# Edits to a nanobody against a YdhG-like protein

The starting design was a nanobody (VHH) modelled against a YdhG-like domain-containing protein from Bacillota. All structures and outcomes here were predicted rather than measured, and real binding may differ.

Target: MKEKITYSSIDEYIAACTPEVQDVLQTLRKVIQESAPDAKEKISYQMPTFELHGNLVHFAAFKKHIGFYPAPSGIEAFQEEVKEYHKSKGTLQFPLDKPLPYDLISRIVKYRVASNIEKAEAKSKKKS

Starting design: QVQLVESGGGMVQPGGSLRLSCAASGFTVSDNTMSWVRRAPGKGPEWVSTINGNRDRTSYADSVKGRFTISRDNAKNTLYLQMNSLKPEDTALYYCARIILDDEGIYYEHWGQGTQVTVSS

A model of the two together, with the target as the first chain:
């Protein structure tokens, strides 16, 4: 019998993984933290989430891959570079049997940061 | 057949200690990721601690860090939770569980009936 886990933190989520997957997820988490130093961690949709003026990126572990969810705009902006990972709408899949493309991930996260800040500033100007 | 049997619960005063045991059969504890999870009255499951089988990595919820220690005895195929400096907030039904990662995500595969811990003056 399987029962889905309800997580309260990224720490809890990572602790549930095997050591090898934990190492991958902690590296991914650090890359995201460094690319978005003002973002806050949370759990959304039962998966690790970073937020900065709304949801920024999500990620999740699966048996053979890491799912990465940088919103459709994050995928569109990097369309040619993410082509091999783009398996469904809004989702990139990084195989666990290969190194993750951390430089690409960092660039995508930085793009998403700039996009969220720009949207937040545009909303503030319209209200003033 | 996979079984997990929790024991060692009871009533203690604040500041007291208990040691919980989880006897496993049908699989090898040291080959698996194992967790302690608790349910307080009227609340959903709360993660307490995890130990990974192949590297002995341990992790703890912030609420129990420094007070609880997860361990195992491979010869007895048994998981333990040493609970020190117990608080009324630790009152709950405690379970051990085996965790799997599959094509659909991360799940508790099996757990026992639990053991009750009650901390009150």
């Amino acid at each position: 019998m399987k029962e889905k886990i309800t997580y309260s933190s990224i720490d809890e989520y990572i602790a549930a993984c095997t050591p090898e997957v934990q190492d991958v997820l902690q590296t991914l988490r650090k890359v995201i933290q460094e690319s978005a130093p003002d973002a806050k961690e949370k759990i959304s949709y039962q998966m690790p989430t970073f937020e900065l003026h709304g949801n920024l990126v999500h990620f999740a572990a699966f048996k053979k891959h890491i799912g990465f969810y940088p919103a459709p705009s994050g995928i569109e902006a990097f369309q040619e570079e993410v082509k091999e990972y783009h398996k469904s709408k809004g989702t990139l899949q990084f195989p666990l049997d290969k190194p993750l493309p951390y430089d690409l991930i960092s660039r995508i996260v930085k793009y998403r940061v700039a996009s969220n800040i720009e949207k937040a500033e545009a909303k503030s100007k319209k209200k003033s | 057949q996979v079984q997990l049997v929790e024991s060692g619960g009871g009533m203690v005063q604040p500041g007291g200690s208990l040691r919980l045991s989880c006897a496993a059969s049908g699989f090898t504890v040291s080959d698996n990721t194992m967790s302690w999870v608790r349910r307080a009255p009227g609340k959903g499951p709360e993660w307490v601690s995890t130990i990974n089988g192949n590297r002995d990595r341990t992790s703890y919820a912030d609420s129990v860090k420094g007070r609880f220690t997860i361990s195992r005895d491979n010869a007895k195929n048994t998981l333990y939770l040493q609970m020190n400096s117990l608080k009324p907030e630790d009152t709950a039904l405690y379970y051990c569980a085996r965790i799997i990662l599959d094509d659909e995500g991360i799940y508790y595969e099996h757990w026992g009936q639990g053991t009750q811990v009650t901390v009150s003056s």

Numbering is sequential along each chain, not by an antibody scheme. The binder's framework W47 and CDR2 lay against target helix residues E12, A15 and P19, with binder R57 forming a salt bridge to target D23. CDR3 covered the target's N-terminal segment, helix residues Y13 and A16, and A61 to K63.

## G53->R and R55->K

This mutant showed no change in predicted affinity and was set aside. Position 53 made no lasting contact as either residue, and K55 lost the arginine's packing against target P19. Framework contacts gained elsewhere may have compensated.

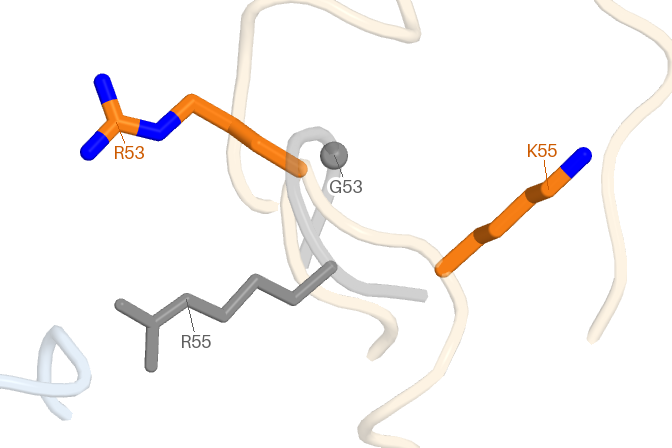
R55->K and G53->R, with the old binder laid onto the new pose; old side chains are gray, new ones orange and target residues blue, though none is near enough to appear here. Only one of the repeated predictions is pictured each time, with dashes for its possible hydrogen bonds; only those that persist from model to model count as bonds in the text.

## T33->Y and D103->Y

Relative to the working design, these edits reduced predicted binding. T33 had grazed target A15 to T18, and D103 target F62 and K63. The mutant could not be placed reliably, so crowding by the larger rings is only a possible explanation.

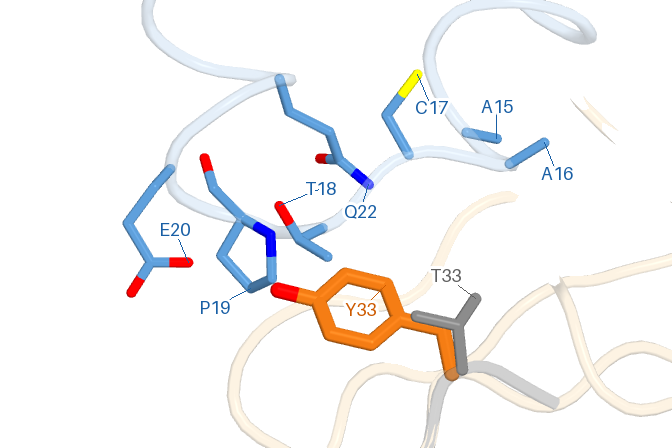
T33->Y, laid onto the earlier pose, beside target A15 to E20 and Q22.

## N52->W, R55->W, L101->I and H110->M

When these edits were modelled, the complex was destabilized. No dependable pose emerged. N52 and R55 had both rested on target P19, where two tryptophans may have been too bulky, although the CDR3 edits could also have contributed.

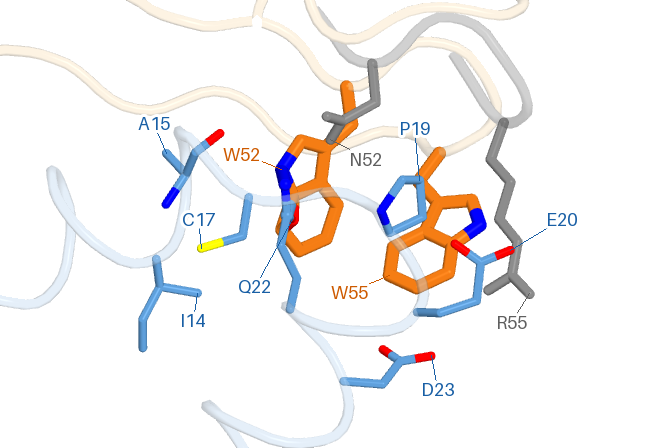
N52->W and R55->W around target P19, E20 and D23.

## N52->Q and E109->D

Against the target, this mutant gave no change in computed affinity and was not kept. Q52 still met target P19 and added a hydrogen bond to the C17 backbone, while D109 remained peripheral. The extra bond brought no evident net benefit.

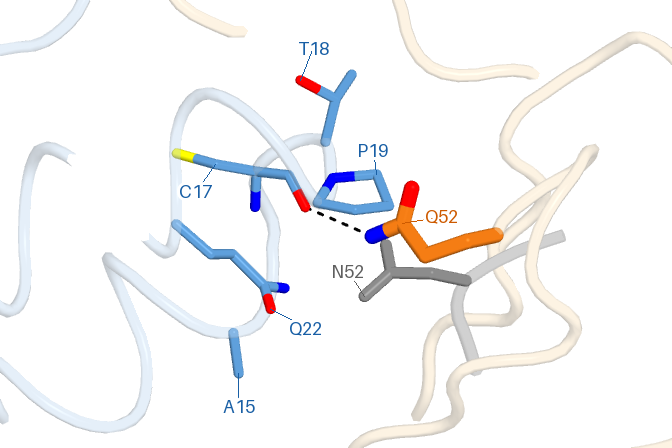
N52->Q beside target C17, T18 and P19.

## R55->G, I99->Y, L101->A and E109->M

The expected effect of these edits was to reduce binding. The mutant's placement was uncertain. Glycine and alanine removed side-chain atoms where the binder had met target P19 and A61 to K63, while tyrosine added bulk near target A16; any of these could have mattered.

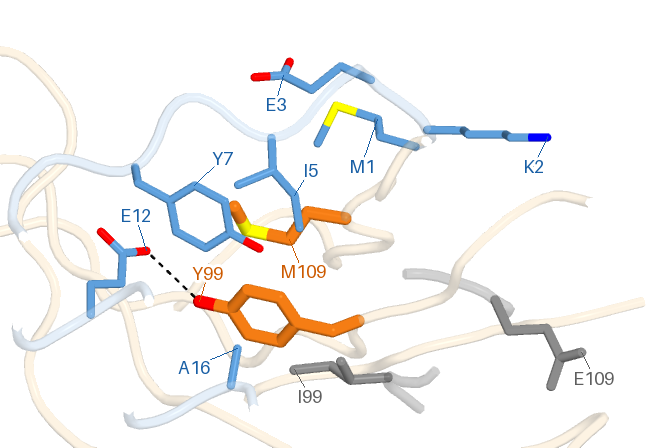
I99->Y and E109->M with target M1, K2, I5 and A16.

## V29->L, N52->T, R55->K and I106->L

Modelling these edits gave a stabilized complex, and the mutant became the working design. L106 kept the contacts with target Y13 and A16 and added Y7 and C17, suggesting that leucine's shape suited this hydrophobic patch. T52 and K55 both lay against target P19, and K55 gained a salt bridge to E20. L29 made no lasting contact. No edit could be credited alone, and lysine at 55 had earlier failed to form that bridge.

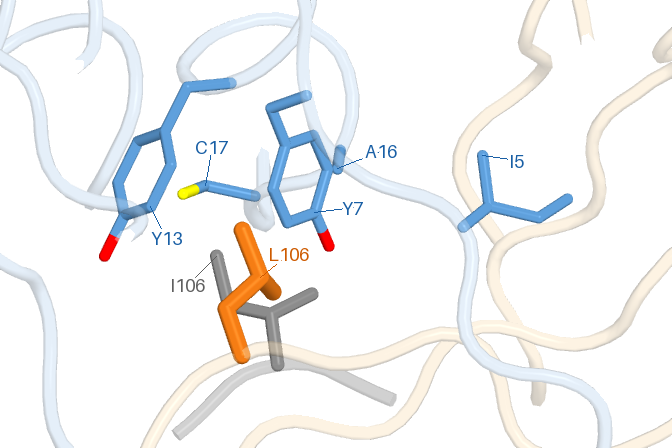
I106->L among target Y7, Y13, A16 and C17.

## T52->N, D56->G, L106->P and E109->D

This mutant showed a loss in predicted affinity. P106 gained a backbone hydrogen bond to target Y7 but no longer reached C17, and the shorter D109 loosened its contact with target K2. N52 still met target P19. Reduced packing may have outweighed the new bond.

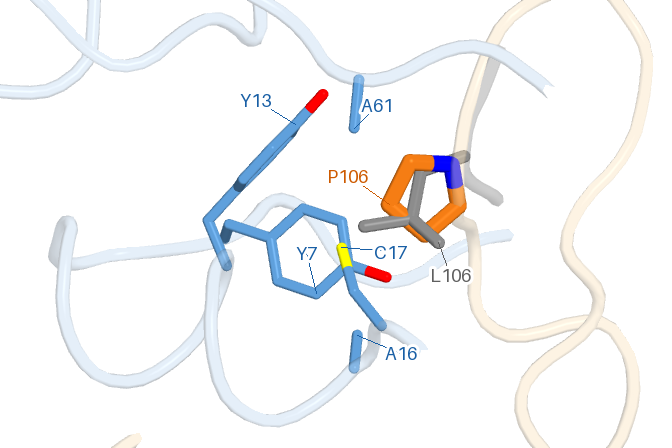
L106->P with target Y7, Y13, A16 and C17.

## N54->V and S59->I

Compared with the working design, this pair reduced modelled binding. N54 had touched target P19 and hydrogen-bonded to E20; valine, whose side chain cannot donate such a bond, did neither. I59 met target A15, but binder W47 and T50 lost it, so the new packing seemed merely to displace the old.

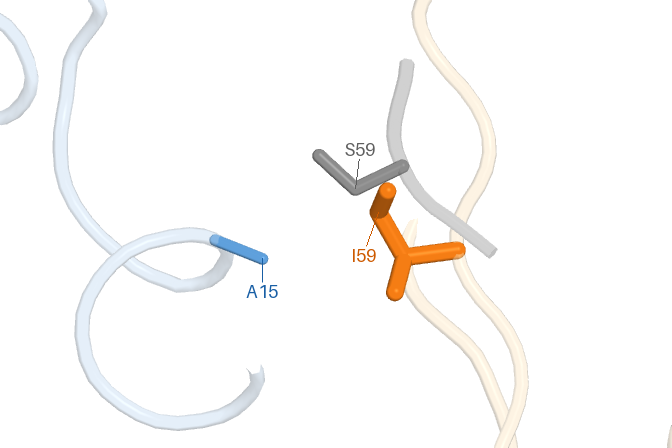
S59->I beside target A15.

## T33->A and E109->A

When this pair was modelled, the complex was greatly stabilized, and both edits were carried forward. A33 kept the contact with target A16, whereas A109 gave up the glutamate's contact with target K2. A small nonpolar residue at 33 may fit the helix more easily, but the contacts did not explain so large a gain.

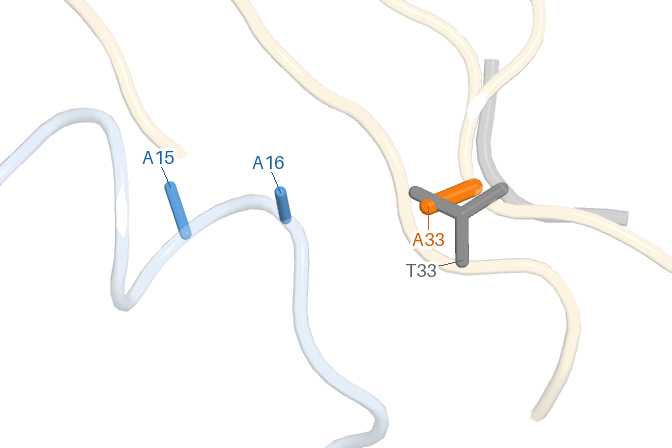
T33->A beside target A15 and A16.

## T52->E and D103->P

This mutant suffered a large loss in computed affinity. It had no reliable pose. Glutamate introduced a charge where T52 had met the nonpolar ring of target P19, and proline may have distorted CDR3.

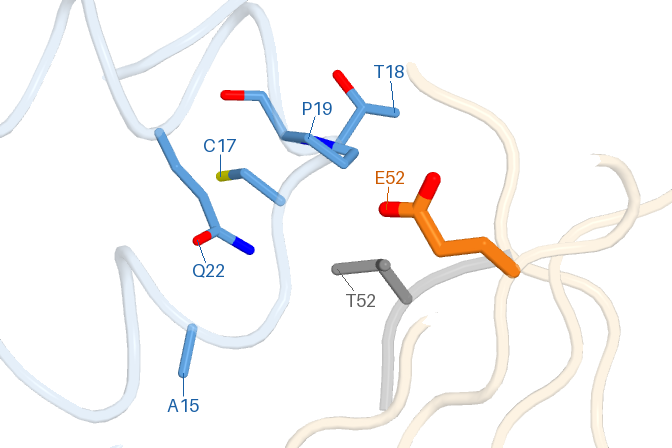
T52->E near target C17, P19 and Q22.

## T52->M and Y108->S

These edits sharply reduced predicted binding. Y108 had lain against target I5 and Y7 and hydrogen-bonded to E12. Serine kept only I5 of these, adding a backbone bond to target E3. M52 still touched target P19, but the binder shifted, consistent with the loss of an aromatic anchor.

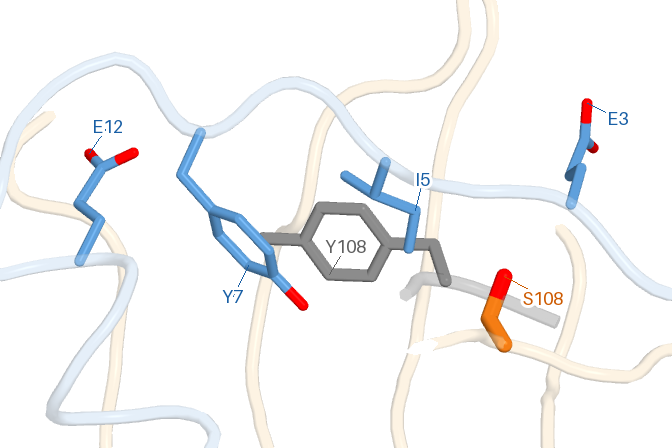
Y108->S with target E3, I5, Y7 and E12.

## A33->W and N54->Y

With these edits, the modelled complex was strongly destabilized. No trustworthy placement was found. A33 and N54 had sat against target A16 and P19, respectively, where large rings probably lacked room.

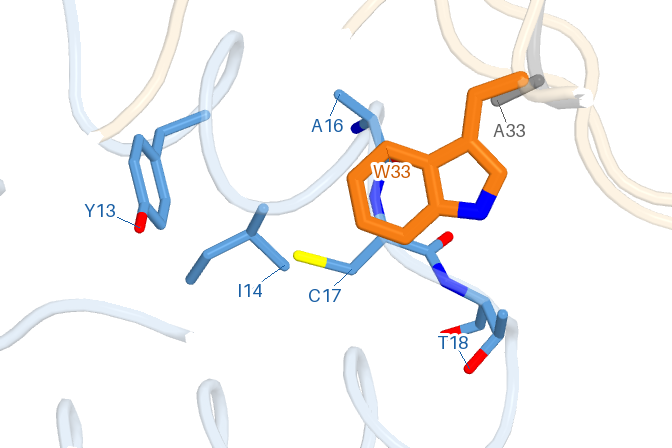
A33->W, laid onto the earlier pose, near target Y13, A16 and C17.

## R57->N and D103->W

Against the target, this mutant showed a large drop in expected affinity. R57 had touched target P19, hydrogen-bonded to Q22 and paired with D23. Short, neutral asparagine could not supply that salt bridge, although the pose was unresolved and W103 may have shared the blame.

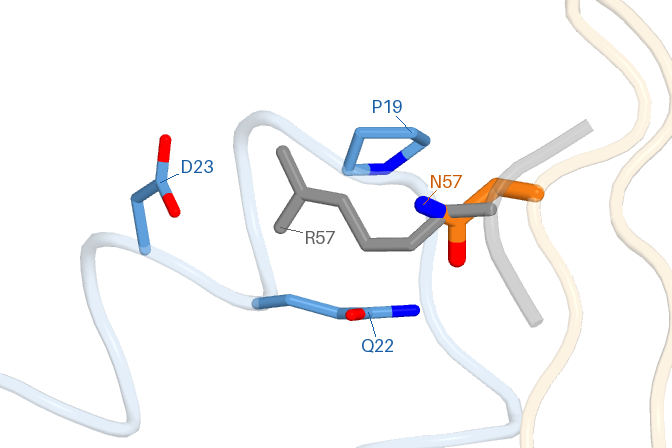
R57->N with target P19, Q22 and D23.

## I100->V and Y107->R

This pair improved predicted binding and entered the working design. Position 100 stayed out of steady contact, and R107 retained a backbone hydrogen bond to target Y7. Elsewhere, binder V37, R39 and Y108 gained contacts with target I5, E3 and T6, respectively, while some others were lost. The benefit may therefore have been indirect.

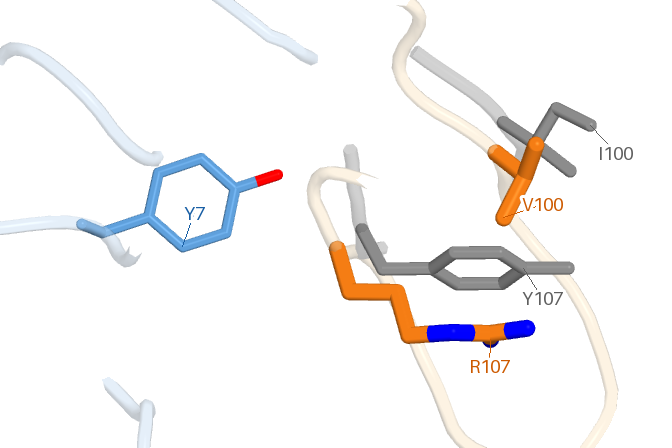
Y107->R and I100->V with target Y7.

## A33->Y and T52->F

When these edits were modelled, the complex was greatly destabilized. Y33 met target T18 and P19 instead of A16, and F52 also occupied P19. Binder K55 lost both P19 and its salt bridge to target E20, suggesting that the rings had crowded it out.

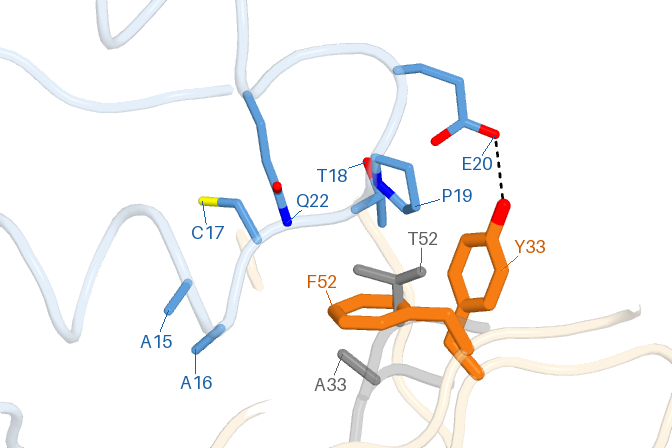
T52->F and A33->Y around target A16, T18, P19 and E20.

## S59->T and L101->Y

This mutant gave a loss in predicted affinity. Y101 kept target F62 and K63 and added T18, V21, A61 and a hydrogen bond to the F62 backbone, while T59 met target A15. However, binder W111 and G112 lost contacts with target K2, which may have offset the local gains.

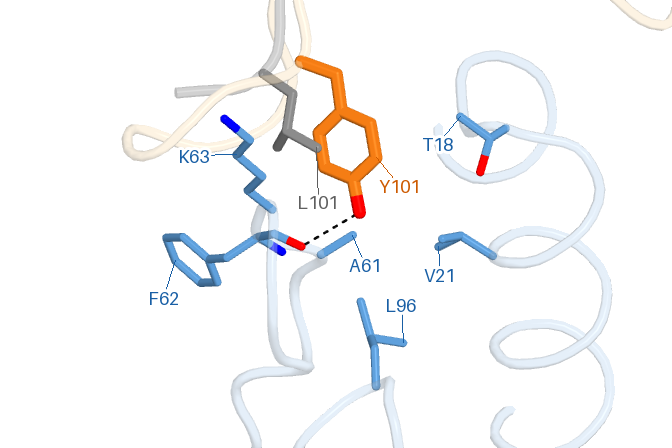
L101->Y among target T18, V21, A61, F62 and K63.

## L106->I and Y108->L

Relative to the working design, these edits greatly reduced computed binding. I106 lost target Y7 and A16 while gaining C17. L108 touched target M1 and I5 but lost T6, Y7 and E12, having no hydroxyl to offer the glutamate. The pose shifted, as it had when serine replaced Y108.

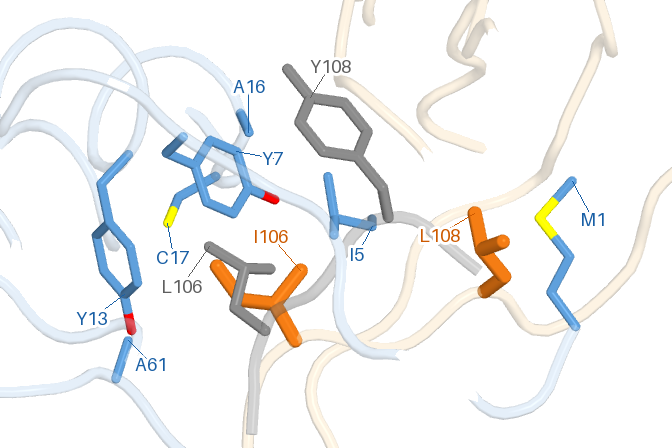
L106->I and Y108->L with target M1, I5, Y7, Y13 and C17.

## K55->R, L101->H, L106->P and R107->Y

The modelled complex was strongly destabilized by these edits. R55 lacked the salt bridge to target E20, and H101 left target F62 and K63 for the A16 backbone. P106 retained only target A16, and Y107 exchanged the bond to target Y7 for contact with K2. With losses at every edited site, no single cause stood out.

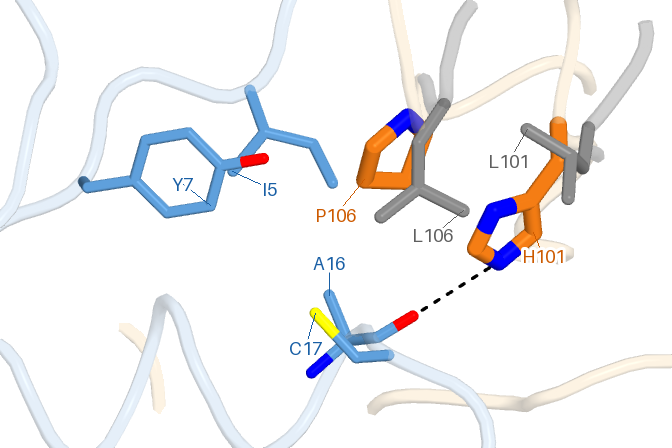
L106->P and L101->H, with the old binder laid onto the new pose, near target I5, Y7, A16 and C17.

## The final design and what the target favored

The best design carried V29->L, T33->A, N52->T, R55->K, I100->V, I106->L, Y107->R and E109->A. It was predicted to bind far better than the start, with a confidently modelled interface.

Final design: QVQLVESGGGMVQPGGSLRLSCAASGFTLSDNAMSWVRRAPGKGPEWVSTITGNKDRTSYADSVKGRFTISRDNAKNTLYLQMNSLKPEDTALYYCARIVLDDEGLRYAHWGQGTQVTVSS

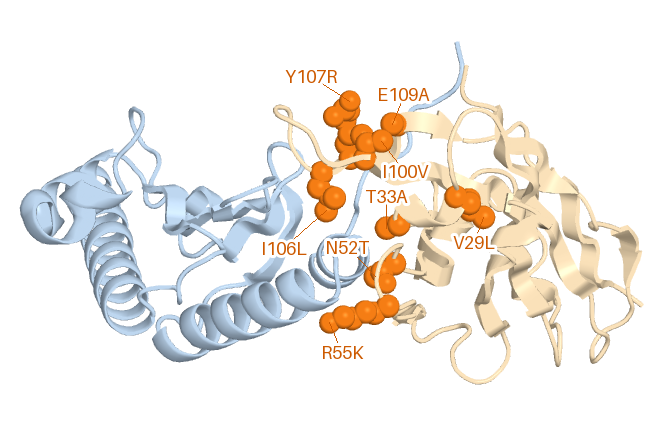
The final complex, with the target pale blue, the binder pale orange and side chains that differ from the start as orange spheres.

The predictions favored compact binder residues, A33 and T52, against target A16 and P19, with polar N54 nearby and positive K55 and R57 facing target E20 and D23. In CDR3, they favored leucine at 101 against target F62 and K63, leucine at 106 against target Y7, Y13 and A16, and tyrosine at 108 to cover target I5 to Y7 and bond to E12. Framework V37, R39, W111 and G112 held the target's N-terminal segment, and W47 met its helix.

They disfavored mutants with aromatic residues at binder 33 or 52, proline at 106, or replacements of R57, L101 or Y108. Added contacts alone did not ensure better predicted binding. Because every mutant combined edits, these preferences for individual positions remain inferences.